# Shaping a nanobody interface against a Nostocales monooxygenase

The site considered here, on a monooxygenase from Nostocales, poses a problem of mixed chemistry. Two helical segments present aromatic and aliphatic side chains among charged ones, while the adjoining loops expose polar backbone. A binder must cover the nonpolar surface without stranding the groups that would otherwise bond to water.

The target sequence is: MGLKLLQINFPFNGPWGNEMAQAYSELAHKLSETPGLLCKIWIENPNYGETGGIYLFEDTSSLDTFLTEHITRLKSFGIENISAKQFDVNEQLTQITGEKLNWGTFSS

The starting binder is a 125-residue nanobody (VHH): QVQLQESGGGLVQAGGSLRLSCAASGRTSTLQLLGWFRQAPGKEREFVATILSFNGHTYYTDSVKGRFTISRDNAKNTVYLQMNSLKPDDTAVYYCAASSSMSWELDDENKYDYWGQGTQVTVSS

The predicted pose of the binder on its target:
């Protein structure tokens, strides 16, 4: 069973940086309890007015469950134009380029 | 670091209208949620409406949908609650509330960090 990646992006007008971290810390703690979620890389681009996340999941079932719930939550906040893409992780290549992040700890 | 001051409460006949104002001061740029709760005598405080700072999206409890409108004037750091078609059941102390944190539970009073003193709204039959 291979690692799965979910990429979510959407338009956003801030807050950014430290202000985003302060405003979203409670949600981040809730996200850390997500079944099957190994990591979320929070991404932001103030110049494009865009934010989102790169989510690493241990399996497809966990990703699909989360995605269904999370899209509903984002829409309920009035967030539009959500891009959600799923990918398989090429673990052999990622391990080679992931040594500085201890990538091997994500593999079962 | 944020102070909230409500105004606009009073006595109004059933079917009438009233507009509440909440002036925010202090570090208002960090606020993510601004909203209204209310507490009738002998009851728990309940959610009425909130507005999200980042996109202006609004939420209402079911009993006020279509009758109440929350809005915001960013230049004045003020949030409003326009209350139309008022009913005796709307009688309560109305509290302005704000949070510097985003939450999935927009109607949970425990997610709001800052509170005003409340303003009384009384709707007579």
């Amino acid at each position: 069973m291979g690692l799965k990646l979910l990429q979510i992006n959407f338009p956003f007008n801030g807050p950014w940086g430290n202000e985003m971290a302060q405003a979203y810390s409670e949600l981040a703690h809730k996200l850390s309890e997500t079944p099957g979620l190994l990591c979320k890389i929070w991404i932001e681009n103030p110049n494009y007015g865009e934010t989102g996340g790169i989510y690493l999941f241990e399996d497809t079932s966990s990703l699909d469950t989360f995605l269904t719930e999370h899209i509903t939550r984002l829409k309920s906040f009035g967030i539009e134009n959500i891009s959600a893409k799923q990918f398989d992780v090429n673990e052999q290549l990622t391990q080679i380029t992931g040594e500085k992040l201890n990538w091997g700890t994500f593999s079962s | 670091q944020v102070q909230l001051q409500e105004s606009g409460g009073g006595l109004v006949q059933a079917g009438g209208s009233l507009r509440l104002s909440c002036a925010a001061s202090g570090r208002t740029s960090t606020l993510q949620l601004l909203g209204w709760f209310r507490q009738a005598p002998g009851k728990e405080r309940e959610f009425v409406a909130t507005i999200l700072s980042f996109n202006g999206h609004t939420y209402y409890t079911d009993s006020v949908k279509g009758r109440f409108t929350i809005s915001r004037d960013n230049a004045k750091n003020t949030v409003y609650l326009q209350m139309n078609s008022l009913k005796p059941d709307d009688t309560a102390v109305y509290y302005c509330a704000a949070s510097s944190s985003m939450s999935w539970e927009l109607d949970d009073e425990n997610k709001y960090d800052y509170w005003g003193q409340g303003t009384q709204v009384t709707v007579s039959s």

Numbering is sequential along each chain and follows no antibody scheme. All structures are computed, as is every verdict on whether a mutation helps, harms or leaves binding alone; nothing is measured. Each mutant is made from the current lead and compared with it, and its mutations are kept only if it ranks better.

## CDR2 and the flanks of CDR3

The first mutant has aspartate in place of His57, in the binding loop CDR2, and phenylalanine in place of Ser100, in CDR3. It ranks far worse than the starting design. His57 originally rests against the target's Phe77 and Gly78, while Ser100 only grazes its Gln22 and Ala23. The mutant has no reliable pose, so the cost of placing a charge beside an aromatic ring, or bulk at the rim, remains conjecture.

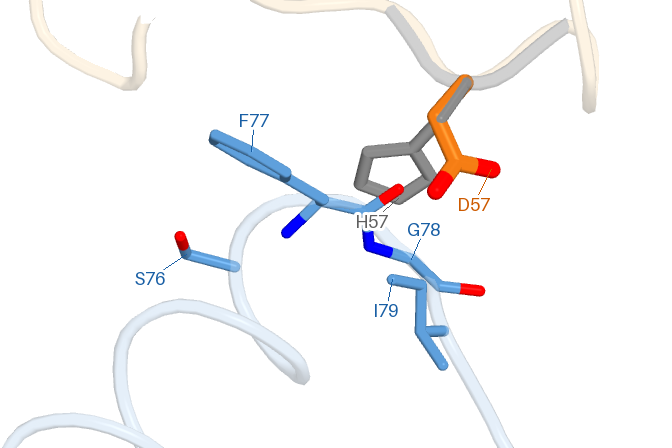
Aspartate in place of His57, overlaid on the earlier pose near target residues Ser76 to Ile79, with the old side chain gray, the new one orange and the target blue. These views use one predicted model apiece and draw its polar contacts as dashes; the text follows the consensus of the predictions, so the two can differ.

Leucine in place of both Asn55 and Ser100 is predicted to weaken binding greatly. In CDR2, Asn55 forms a hydrogen bond to the backbone of the target's Phe77, which a hydrocarbon side chain cannot reproduce. That loss is a plausible cause, although the new complex is too uncertain to inspect.

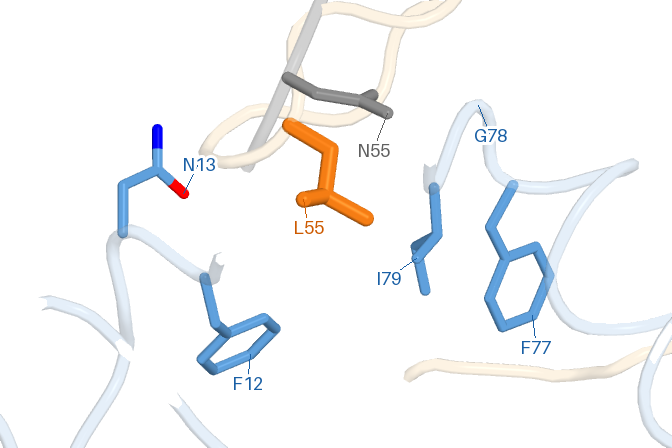
Leucine in place of Asn55, beside target residues Phe12, Asn13 and Phe77 to Ile79.

With serine in place of His57 and tyrosine in place of Ser100, the nanobody ranks worse. Ser57 bonds to the backbone of the target's Phe77 but gives up the histidine's packing, and Tyr100 merely brushes the target's Ala23. The new bond may be too little return for the surface lost.

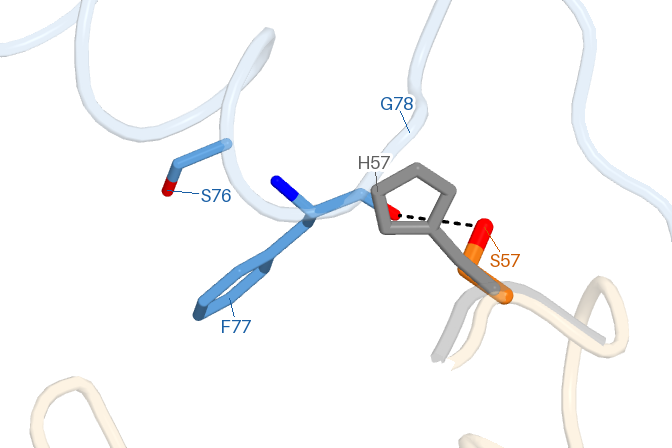
Serine in place of His57, with target residues Ser76, Phe77 and Gly78.

Lysine in place of Leu52 (CDR2), together with phenylalanine in place of Glu105 (CDR3), ranks far worse. In the current lead, Leu52 lies against the target's Phe77, and Glu105 pairs with the target's Lys30 while sitting near the like charge of Glu26. No dependable pose emerges, but any relief from that repulsion may be outweighed by losing the salt bridge and charging a nonpolar contact.

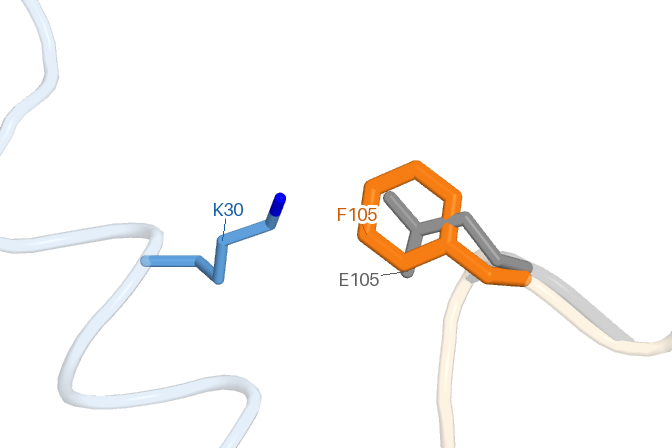
Phenylalanine in place of Glu105, overlaid on the earlier pose beside the target's Lys30.

## The helical faces around Ser76 and Glu26

Arginine in place of Tyr59 (CDR2) and tryptophan in place of Ser103 (CDR3) are together predicted to strengthen binding, and this mutant becomes the current lead. Tyr59 packs against the target's Ser76 and Phe77 and bonds to their backbone, whereas Arg59 bonds to both the backbone and the side chain of Ser76. Trp103 settles against the target's Glu26, which the serine hardly reaches.

The gain comes despite the loss of the salt bridges from the binder's Glu105 and Lys111 to the target's Lys30 and Glu26, respectively. Such ion pairs may be worth little in competition with water. Neither mutation can be credited alone.

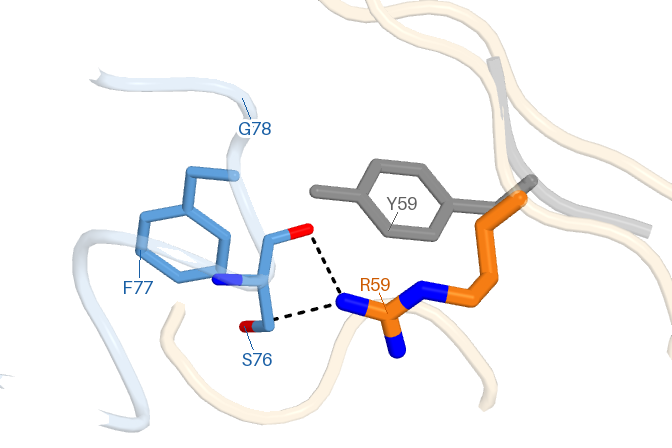
Arginine in place of Tyr59, with target residues Ser76, Phe77 and Gly78.

Threonine in place of Asn55, with tryptophan in place of Leu106 in CDR3, ranks far worse than this new lead. Both original residues engage the target's Phe77, the asparagine by a hydrogen bond to its backbone and the leucine by packing. The mutant cannot be placed with confidence; threonine may be too short to keep the bond, or the indole too large to fit.

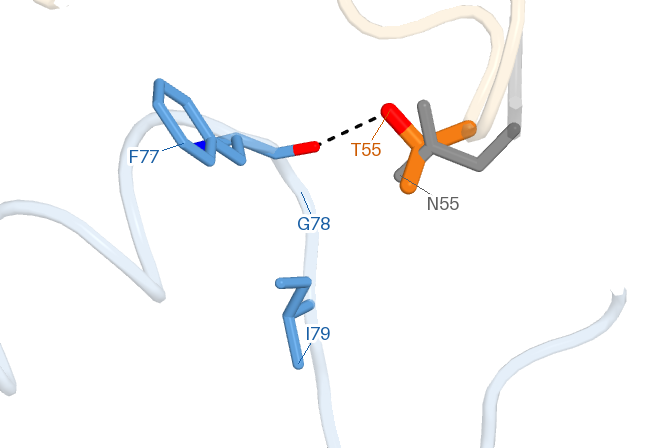
Threonine in place of Asn55, near target residues Phe77, Gly78 and Ile79.

The next mutant carries isoleucine in place of Asn55 and tyrosine in place of His57, and its predicted binding is much weaker. In the current lead, His57 bonds to the backbone of the target's Ser76 as well as covering Phe77 and Gly78. Both mutations therefore remove side chains matched to one short stretch of backbone, though no trustworthy structure shows the consequences.

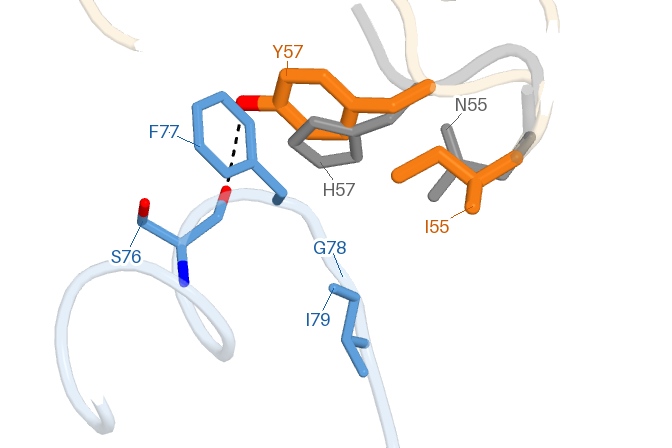
Tyrosine in place of His57 and isoleucine in place of Asn55, along target residues Ser76 to Ile79.

When tyrosine in place of His57 is paired instead with threonine in place of Gln32, in CDR1, the result again ranks far worse. Thr32 keeps the glutamine's contact with the target's Ala23. Tyr57 lies across the target's Ser76, Phe77 and Gly78 without the histidine's hydrogen bond, and the binder's Trp104 gains contact with the target's His70. The missing bond may matter, but the contacts do not fully explain so large a decline.

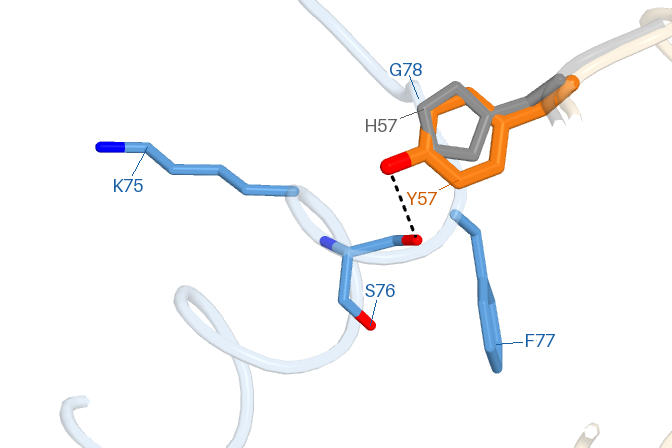
Tyrosine in place of His57, with target residues Lys75 to Gly78.

Lysine in place of Asn55, combined with arginine in place of Ser101 in CDR3, is predicted to weaken binding sharply. Arg101 turns a marginal contact into a salt bridge with the target's Glu26. Lys55, however, loses the bond to the target's Phe77 backbone and only skims Gly78 and Glu80, which suggests that the ion pair cannot compensate.

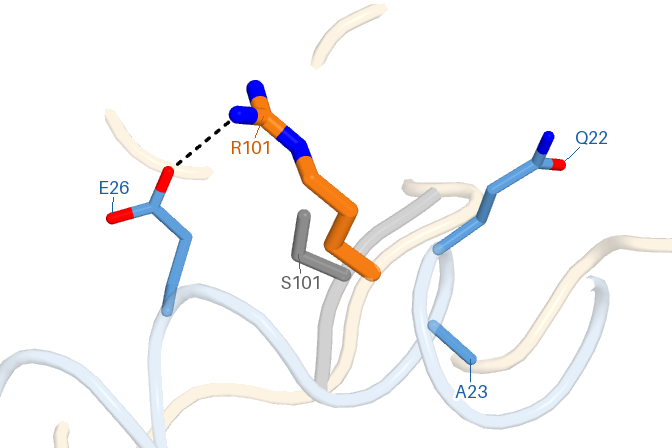
Arginine in place of Ser101, with target residues Gln22, Ala23 and Glu26.

## The surface around Phe77

A mutant with asparagine in place of Phe54 and proline in place of Asn55, neighbours in CDR2, ranks far worse. Phe54 packs against the target's Phe12 and Ile79, while Asn54 instead meets its Asn13 and bonds to the backbone of Gly14. Pro55 touches the target's Gly78 but has no hydrogen-bond donor to offer Phe77. Proline also restricts loop geometry, so this result need not mean that position 54 rejects polar residues.

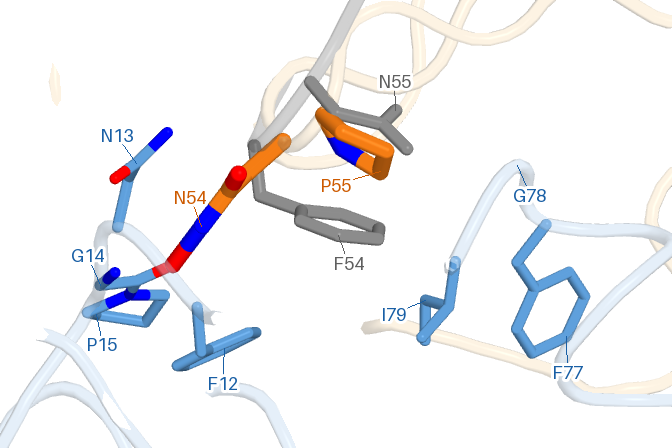
Asparagine in place of Phe54 and proline in place of Asn55, with target residues Phe12 to Pro15 and Phe77 to Ile79.

Placing valine in place of Leu52 and tyrosine in place of Trp104 greatly weakens predicted binding. From CDR3, Trp104 spans both target helices, touching Leu27, Lys30, Leu31, Arg73 and Phe77. The smaller tyrosine no longer packs against Lys30 or Leu31, and Val52 scarcely reaches Phe77. The binder's Glu105 regains its salt bridge to Lys30, but this apparently cannot offset the thinner nonpolar coverage.

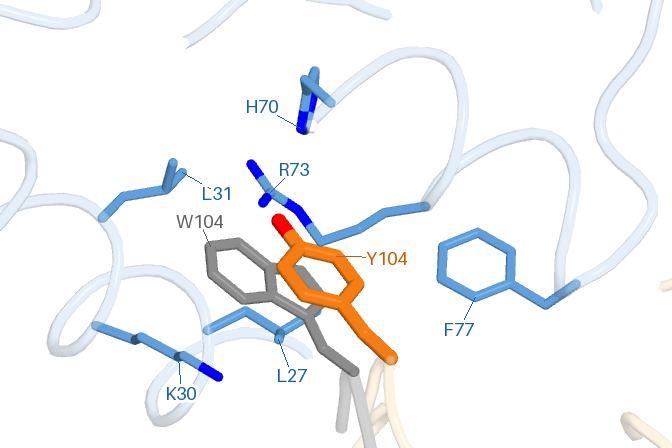
Tyrosine in place of Trp104, among target residues Leu27, Lys30, Leu31, His70, Arg73 and Phe77.

Valine in place of Leu52, now with phenylalanine in place of Met102 in CDR3, ranks worse. Phe102 preserves the main-chain hydrogen bond to the target's Ala23 and the packing against Tyr24 and Phe77, but loses Leu27, perhaps because a rigid ring cannot follow the surface as methionine does. His57 of the binder adds packing against the target's Ser76. Val52 again falls short of Phe77, so either mutation could be responsible.

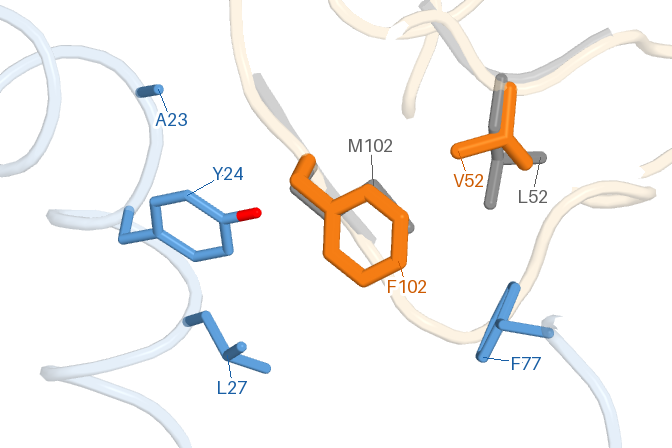
Phenylalanine in place of Met102 and valine in place of Leu52, with target residues Ala23, Tyr24, Leu27 and Phe77.

## The polar rim and the target's loops

Aspartate in place of Gly56 (CDR2) and lysine in place of Ser101 give a mutant that ranks better, and both are carried forward. Where Ser101 makes only glancing contact, Lys101 bonds to the backbone of the target's Gln22 and to Ser25, and lies along Glu26. Its reach and terminal amine appear to suit this polar edge. Position 56 has no persistent target contact before or after, although an effect on loop shape cannot be excluded.

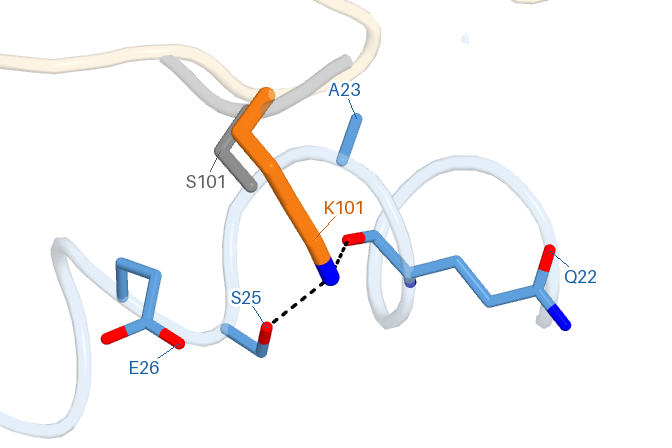
Lysine in place of Ser101, with target residues Gln22, Ala23, Ser25 and Glu26.

With arginine in place of Asn55 and isoleucine in place of Lys101, predicted binding is far weaker. In the current lead, Asn55 bonds to the target backbone at Phe77 and Gly78. Arginine can donate hydrogen bonds but is probably too long for that geometry, and isoleucine cannot reproduce the lysine's polar contacts. There is no credible pose against which to check either inference.

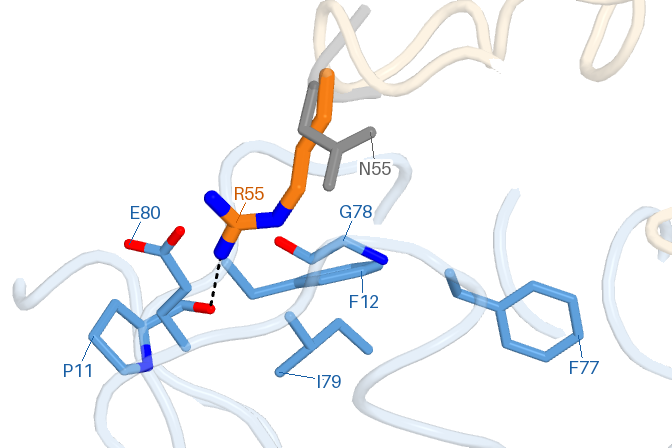
Arginine in place of Asn55, near target residues Pro11, Phe12 and Phe77 to Glu80.

Isoleucine in place of Leu33 (CDR1), with glutamate in place of Phe54, is predicted to strengthen binding, and the pair joins the current lead. Glu54 gives up the target's Ile79 but stays against Phe12 and closely engages Asn13, through packing and through hydrogen bonds that involve main chain as well as side chain. It seems to satisfy polar groups that a phenyl ring cannot. Residue 33 makes no lasting target contact in either form but may act indirectly, since its neighbour Gln32 now also meets the target's Pro15.

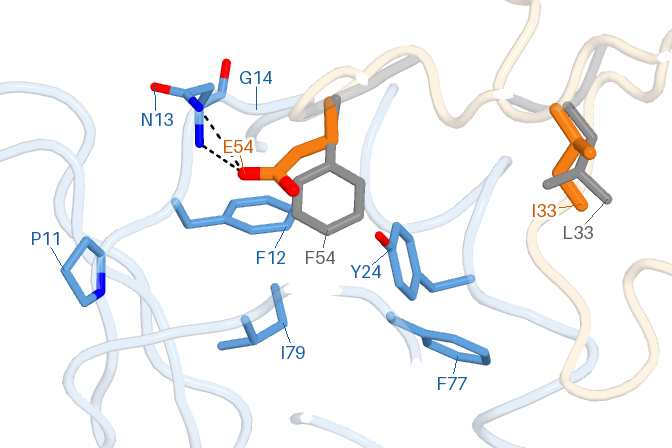
Glutamate in place of Phe54 and isoleucine in place of Leu33, with target residues including Phe12, Asn13, Gly14 and Ile79.

## The aliphatic contacts with Phe77

The mutant with isoleucine in place of Leu52 and alanine in place of Leu106 ranks worse. Ile52 still touches the target's Phe77, but Ala106 no longer does, and the binder's Arg59 loses its bond to the side chain of the target's Ser76. Partial uncovering of the aromatic ring is a likely cost, and altered branching at position 52 may add to it.

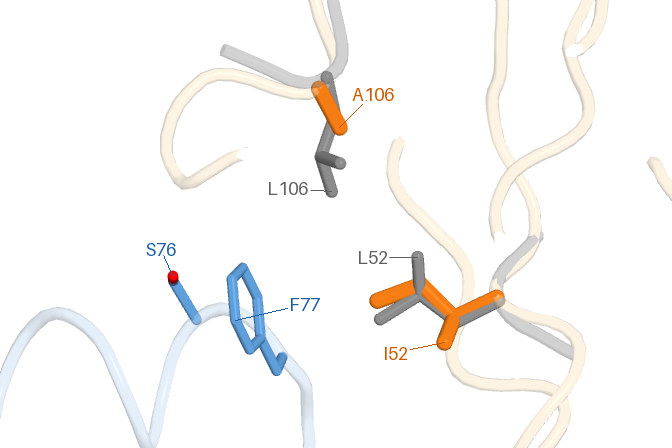
Isoleucine in place of Leu52 and alanine in place of Leu106, beside target residues Ser76 and Phe77.

Phenylalanine in place of Leu52 and tyrosine in place of Ser100 are predicted to weaken binding severely. Locally little changes: Phe52 meets the target's Phe77, and Tyr100, like the serine, hardly contacts Ala23. Elsewhere, Arg59 loses its bonds to the target's Ser76, and Lys101 loses its bond to the target's Gln22 while gaining a salt bridge to Glu26. The added bulk may shift the loops enough to disturb these directional bonds.

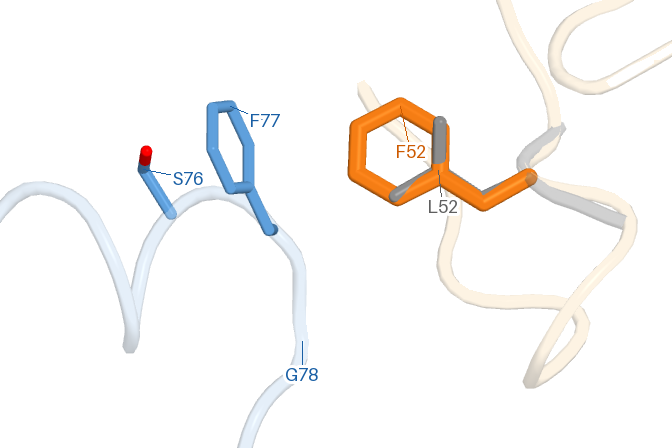
Phenylalanine in place of Leu52, with target residues Ser76, Phe77 and Gly78.

## The interface as a whole

The best design carries Ile33, Glu54, Asp56, Arg59, Lys101 and Trp103. It ranks far better than the starting nanobody, and its interface is predicted with confidence.

Its sequence is: QVQLQESGGGLVQAGGSLRLSCAASGRTSTLQILGWFRQAPGKEREFVATILSENDHTRYTDSVKGRFTISRDNAKNTVYLQMNSLKPDDTAVYYCAASSKMWWELDDENKYDYWGQGTQVTVSS

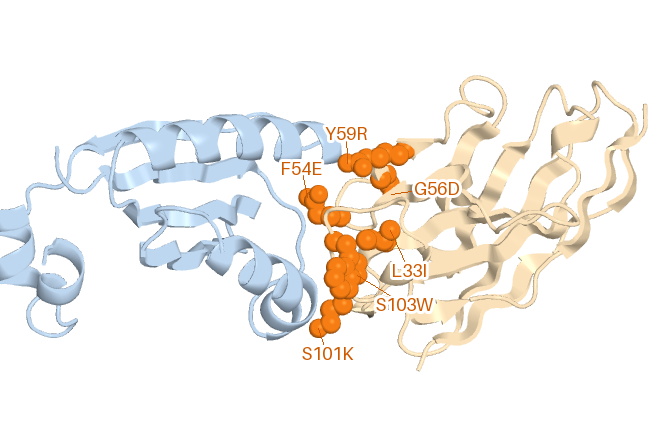
The final complex, with the target pale blue, the binder pale orange and the side chains that differ from the start shown as orange spheres.

The predictions favor a binder that encloses the target's Phe77 and the adjacent helical surface with closely fitted nonpolar side chains: leucine at 52 and 106, flexible methionine at 102 and a broad tryptophan at 104. Beside this core, they favor Asn55, His57 and Arg59 as hydrogen-bond partners for the target backbone at Ser76 and Phe77. At the rim, the preferred design has Glu54 facing the target's Asn13, Lys101 reaching its Gln22 and Ser25, and Trp103 covering its Glu26.

The changes to avoid are replacing Asn55 or His57, altering the size or shape of Leu52, shrinking Trp104 or Leu106, and adding bulk at position 100, where tyrosine gains no useful contact. Because mutations always come in pairs, these preferences are inferred rather than isolated. Taken together, they suggest that modelled binding at this site depends more on fitted packing and well-placed hydrogen bonds than on extra salt bridges.